Side-chain choices in a minibinder for bacterial ribonuclease P protein

The starting design is a 68-residue minibinder that lays its first helix against the protein component of bacterial ribonuclease P. The structures and binding effects described here may be plausible, but they are computed, not measured.

Target sequence: MPSQCFSKVRRLRRRGEFKRVFDLALRTHGRFLSVLMAPNEMGASRLGIVASRKLGDAVRRNRAKRLIREVFRKSSPLLFKSAVDLVVIPRRELFDATYPSLENDFLSAVKRCVARLPADGTR

Starting design: QSEAREMGEDLETQMSADIEDAMGAALKIVSEEDANELYKALAKIKNKIVDKVVAIVEEIEEAEEENQ

Backbone model:
């Protein structure tokens, strides 16, 4: 059975993994966050979060990351058609969002990226 | 050993995120074609800045090692 621990299997960890996504991604810019999406060959979708220092202090940035991880966790079944790496970048407006509006913004952004993915995959 | 490289990669990740945020704002005003052109120019400038910062930090690290 695949691991159910989100933090170990489903996170981008290395700076090179982030760079790959920034270089190759399909990107969308929502009201509260931006989403960059690139196919991967890891067998599972992974999440990286880049909370800019311009958002505020570490407490504020960590709160943004926690919200995004929760939205990703609740929405991850929609991403399992093919394995992707996601980089999510919170915008300042995120802190004014209700949870449902943030979730809707995330799902809309992801769906726009998925619609642009190649139909044949990357075997 | 590779402190300069790690700092450079962190700077690159932070700058890349800031560029994406700025492009999100710009797309409200400029065409997608113009935004893509500006994105490529910003990415090139980012790469130059990261390279210069890494080189400077490497020189500082070499000087500090010599003084030990």
């Amino acid at each position: 059975m695949p691991s159910q621990c989100f933090s170990k299997v489903r996170r981008l960890r290395r700076r090179g993994e982030f760079k790959r996504v920034f270089d190759l991604a399909l990107r969308t810019h929502g009201r509260f966050l931006s989403v960059l999406m690139a196919p991967n060959e890891m067998g599972a979708s992974r999440l990286g979060i880049v909370a800019s220092r311009k958002l505020g202090d570490a407490v504020r940035r960590n709160r943004a990351k926690r919200l995004i991880r929760e939205v990703f966790r609740k929405s991850s079944p929609l991403l399992f058609k093919s394995a992707v790496d996601l980089v999510v970048i919170p915008r300042r407006e995120l802190f004014d969002a209700t949870y449902p509006s943030l979730e809707n913004d995330f799902l809309s952004a992801v769906k726009r990226c998925v619609a642009r993915l190649p139909a044949d995959g990357t075997r | 050993q590779s402190e300069a490289r790690e700092m450079g990669e962190d700077l690159e990740t932070q700058m890349s995120a800031d560029i994406e945020d700025a492009m999100g704002a710009a797309l409200k005003i400029v065409s997608e074609e113009d935004a893509n052109e500006l994105y490529k120019a910003l990415a090139k400038i980012k790469n130059k800045i990261v390279d210069k910062v890494v080189a400077i930090v490497e020189e500082i690290e070499e000087a500090e090692e010599e003084n030990q």

The binder's E20 rests on a hydrophobic patch formed by target F22, L36 and I89, and makes polar contacts with target R27 and H29. Binder D10, E12, D18 and D21 form salt bridges with target R15, K19, K54 and R91, respectively. From helix 2, binder Y39 reaches target R27. Each candidate is compared with the working design, initially this one.

1. Does D10T+Y39F help or hurt? Neither, by prediction, so the working design stays. Binder T10 gives up the salt bridge to target R15, and F39, lacking a hydroxyl, loses both hydrogen bonding and packing with target R27. These contacts appear dispensable in this setting.

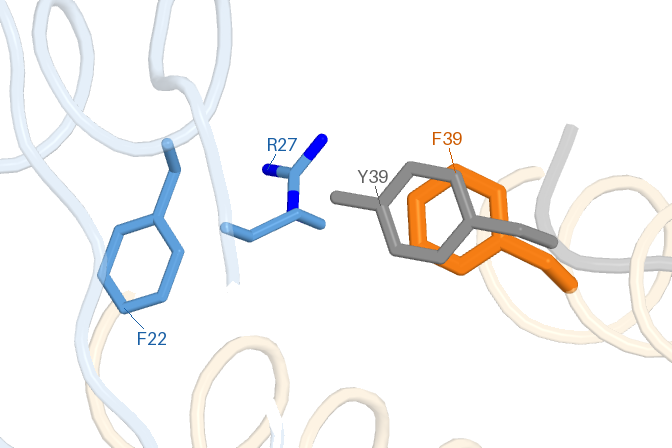
Y39F beside target F22 and R27, with the old side chain gray, the new one orange and target residues blue. In every panel, a dashed line is a polar contact in that particular model; only those that persist from model to model count as bonds in the text.

2. Is E20L a better, worse or equivalent binder? Worse in the model, and it is dropped. Leucine cannot reproduce glutamate's salt bridge to target R27 or its side-chain hydrogen bond to target H29. That may matter, but no reliable pose emerges to confirm it.

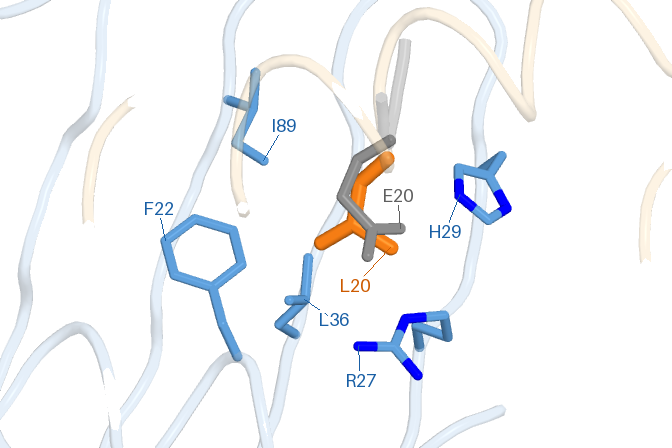
E20L overlaid on the earlier pose, with target F22, R27, H29, L36 and I89.

3. Is Q14D beneficial, detrimental or neutral? Beneficial, as predicted, and it is kept. Aspartate retains glutamine's packing and hydrogen bond with target R53, adding a salt bridge there and a hydrogen bond to target S52. A short acid seems to suit this basic region. The pose also shifts, pairing binder E32 with target R116 and separating binder E12 from target K19.

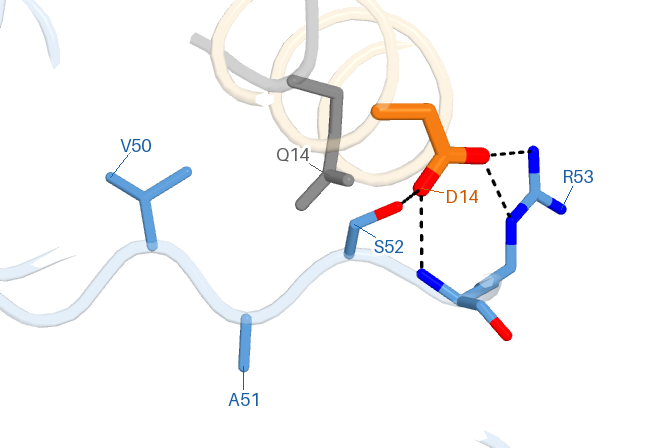
Q14D with target V50, A51, S52 and R53.

4. Is the effect of E20I+S31G on predicted affinity positive, negative or null? Strongly negative, so neither is kept. Isoleucine removes the charge that paired with target R27, while binder S31, in a loop, had no stable target contact. The candidate cannot be placed reliably, and this pair alone does not separate the two effects.

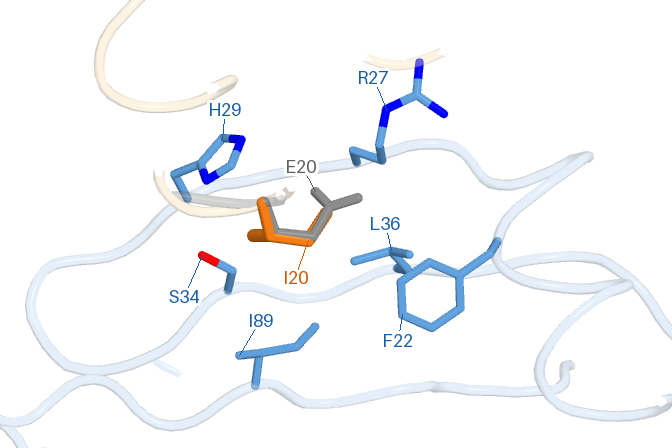
E20I with target F22, R27, H29, S34, L36 and I89.

5. Would you expect D10Y to help the binder engage the target? No, it should hinder engagement severely, and it is discarded. Binder D10 now lies against target R53, and no dependable pose results with tyrosine. Since threonine was tolerated earlier, the ring's bulk or the shifted pose may be responsible.

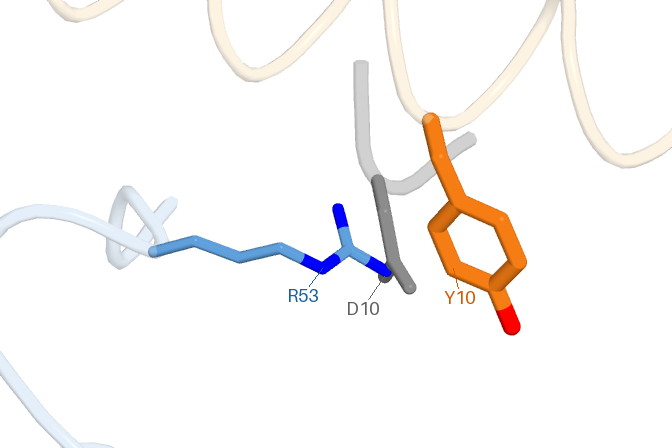
D10Y beside target R53.

6. Does E32K help or hurt? It hurts predicted binding, so E32 stays. This helix 2 residue loses its salt bridge to target R116, and lysine finds no lasting partner. A positive side chain is probably a poor neighbor for that arginine.

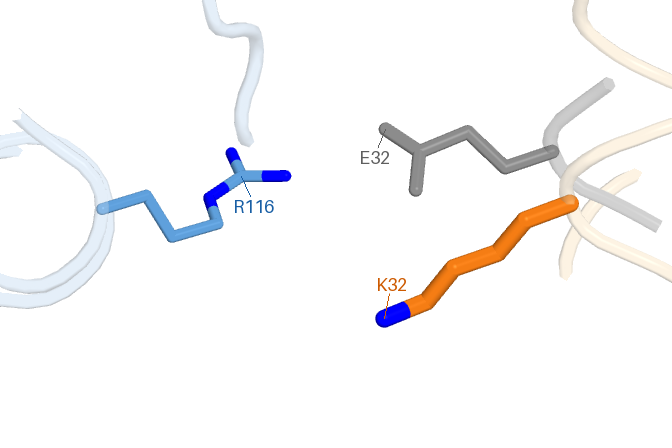
E32K beside target R116.

7. Does E20I alone make a better, worse or equivalent binder? A far worse one, by prediction, and it is set aside. Glutamate's links to target R27 and H29 are no longer possible, and the pose is uncertain. This change alone could therefore account for the result of candidate 4.

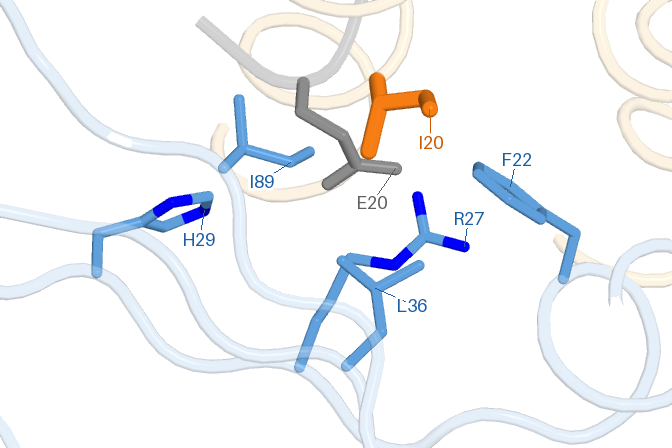
E20I with target F22, R27, H29, L36 and I89.

8. Which label fits S16Y+E20V: beneficial, detrimental or neutral? Beneficial in the model, and both carry forward. Binder Y16 offers target F22 an aromatic ring in place of serine. V20 gives up glutamate's polar contacts but stays against target F22, L36 and I89, while binder M23 and N36 pick up target R27. The pair may cover the hydrophobic patch better, though neither change can be credited alone.

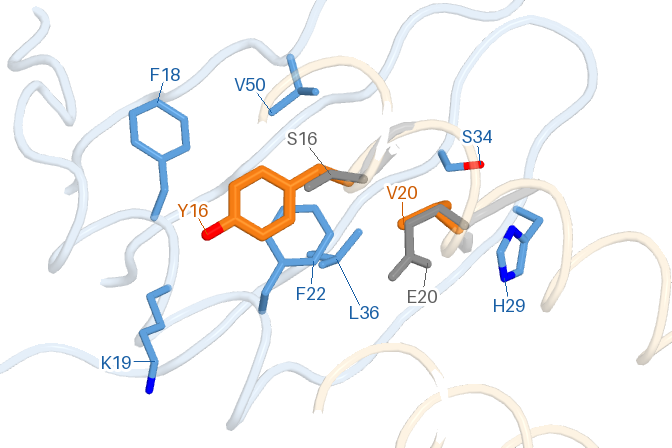
S16Y+E20V with target F18, K19, F22, H29, S34, L36 and V50.

9. Is the effect of M23H on computed affinity positive, negative or null? Positive, and it joins the working design. Methionine leaned on target R27, whereas histidine lies against both R27 and H29 and hydrogen-bonds to the latter. A polar ring seems to fit this polar strand surface. Binder N47 also gains a hydrogen bond to target D23.

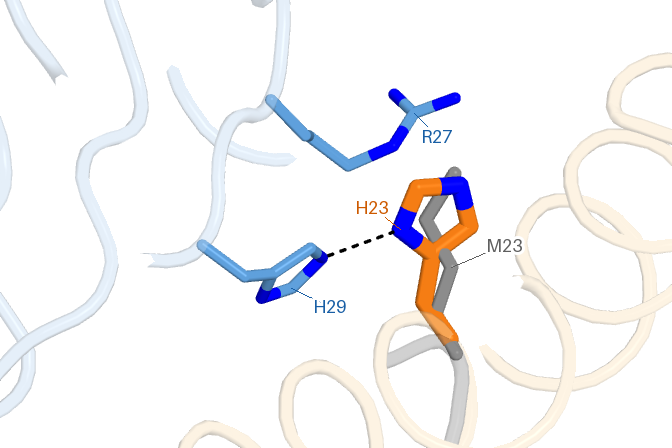
M23H with target R27 and H29.

10. Would you expect V20I to help engagement? No, modelled engagement seems unaffected, and V20 stays. Both side chains nestle against target F22, L36 and I89. Isoleucine was very costly earlier, so its tolerance here probably reflects the new binder neighbors, Y16 and H23.

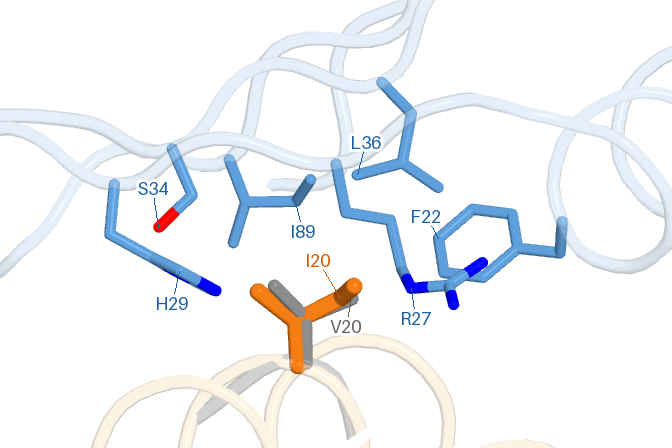
V20I with target F22, R27, H29, S34, L36 and I89.

11. Does L27F+E32F help or hurt? It hurts predicted binding greatly and is dropped. Binder L27 only grazed target H29, while E32 made a salt bridge to target R116 that phenylalanine cannot form. Without a trustworthy pose, the contacts cannot show which change matters more.

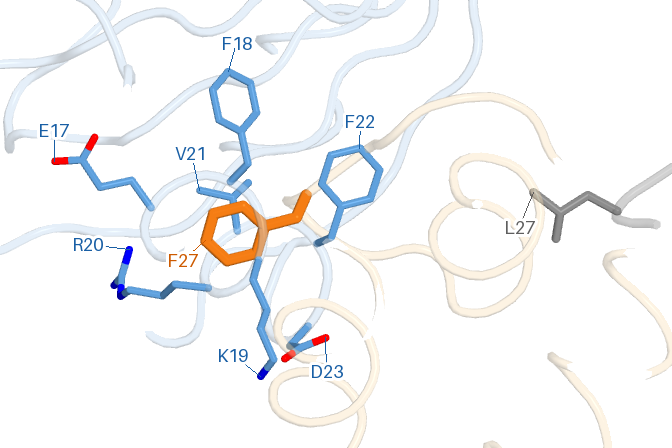
L27F overlaid on the earlier pose, with target residues E17 through D23.

12. Is E12S+D14N a better, worse or equivalent binder? Much worse, as computed, so both acids stay. Binder S12 loses contact with target R15. N14 keeps the hydrogen bond to the backbone of target R53 but loses the packing and salt bridge. Removing negative charge near these arginines is a likely cause, though each change's share is unknown.

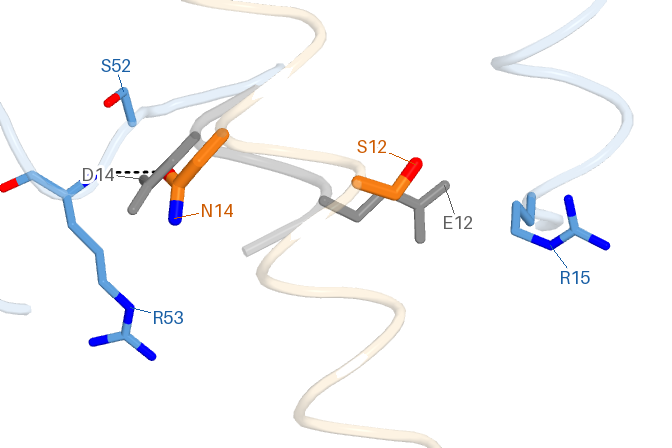
E12S+D14N with target R15, S52 and R53.

13. Is L11W+N47D beneficial, detrimental or neutral? Detrimental by prediction, and it is not kept. Binder position 11 only brushes target R53 with either residue. D47 gains a salt bridge to target K19 but replaces the hydrogen bond to target D23 with a close approach of like charges. That repulsion may contribute, as may the loss of a salt bridge between binder D10 and target R53.

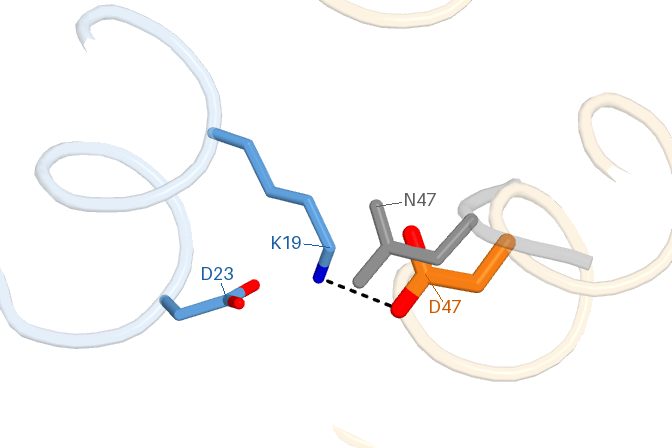
N47D with target K19 and D23.

14. Is the effect of E32Y+D51E on expected affinity positive, negative or null? About null, leaving the working design unchanged. Binder Y32 trades the salt bridge to target R116 for packing and a hydrogen bond, which may compensate. Binder position 51 has no persistent target contact either way.

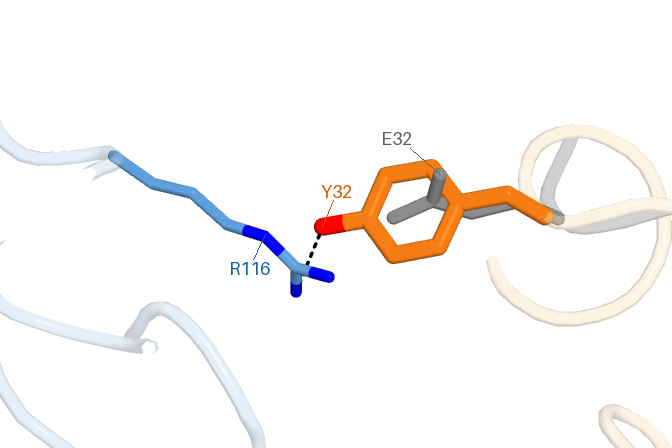
E32Y beside target R116.

15. Would you expect A17Y+Y39I to help engagement? No, it should hinder it, and both are dropped. Where alanine made only light contact, binder Y17 presses on target S52, K54 and I89 and hydrogen-bonds to target R92. I39 loses the hydrogen bond to the backbone of target F22 and the packing against target R27. Binder N47 also loses its partners, so the losses may outweigh the gains.

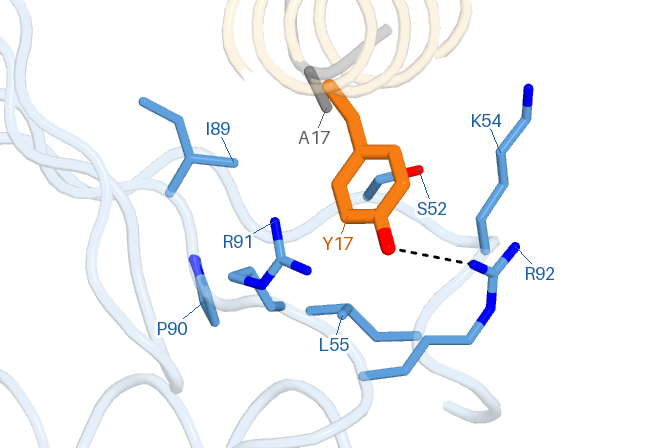
A17Y with target S52, K54, L55 and I89 through R92.

16. Does A43I+V54F help or hurt? It helps in the model, and both are adopted. Binder F54 settles against target R15, which valine scarcely reached, while I43 only skims target F22 and D23. Aromatic rings often pack well against arginine, but that contribution is not isolated here. Binder D14 also regains its hydrogen bond to target S52.

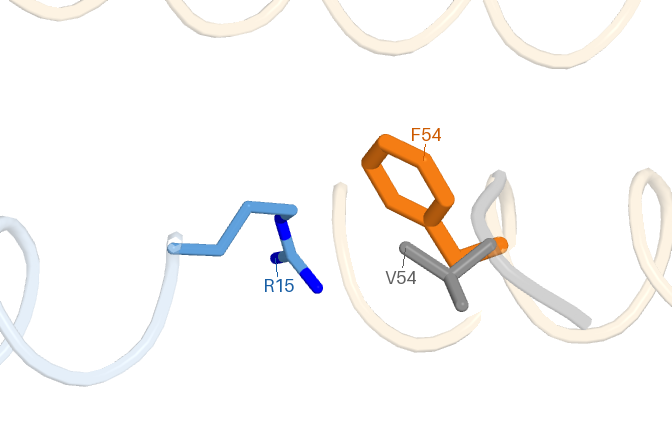
V54F beside target R15.

17. Is A17L+Y39F a better, worse or equivalent binder? Worse by prediction, and it is set aside. Binder L17 makes fuller contact with target S52 and K54, but F39 loses the hydrogen bond to the backbone of target F22. Binder D14 and V20 also lose contacts with target R53 and F22, respectively. Y39F was tolerated in candidate 1, so bulk at position 17 or the hydroxyl's changed role may explain the difference.

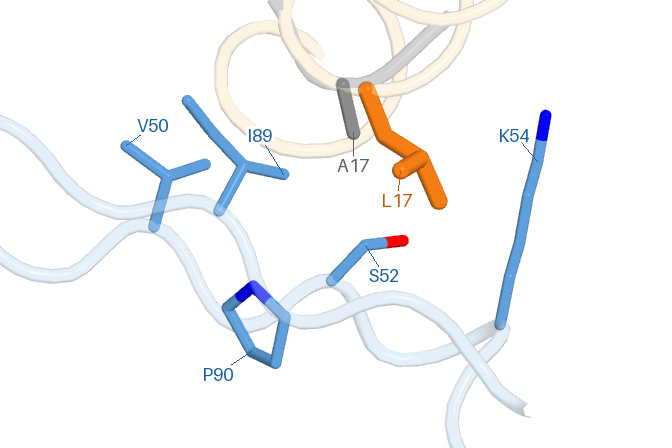
A17L with target V50, S52, K54, I89 and P90.

The best design overall carries Q14D+S16Y+E20V+M23H+A43I+V54F. It is predicted to bind far better than the start, with a confidently modelled interface.

Final design: QSEAREMGEDLETDMYADIVDAHGAALKIVSEEDANELYKALIKIKNKIVDKVFAIVEEIEEAEEENQ

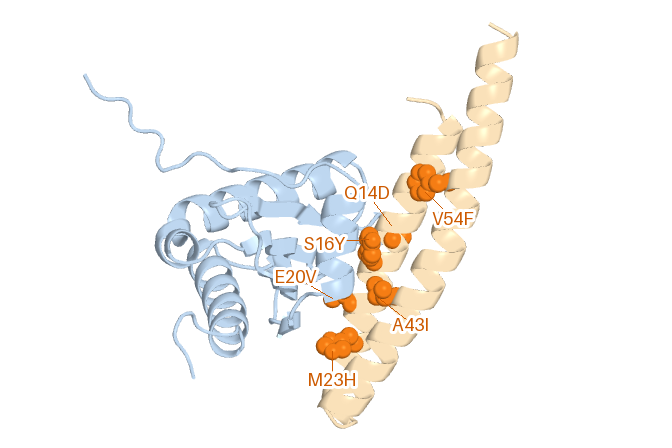
The final complex, with the target pale blue, the binder pale orange and side chains that differ from the start as orange spheres.

The predictions favor a hydrophobic center with acidic flanks. Binder Y16 and valine or isoleucine at position 20 cover target F22, L36 and I89, while binder H23 engages target R27 and H29. Binder acids meet the target's basic residues: D10 and D14 at R53, E12 at R15, D18 at K54, and E32 at R116, where tyrosine also seems acceptable. On helix 2, the favored arrangement has polar N36 and aromatic Y39 at target R27, uncharged N47 at target D23, and aromatic F54 at target R15.

The predictions argue against tyrosine at binder position 10, lysine at 32, and leucine or isoleucine at 20 without the supporting neighbors. Less certainly, because the changes came in pairs, they disfavor neutralizing positions 12 and 14, phenylalanines at 27 and 32, an acid at 47, and enlarging position 17 while replacing Y39.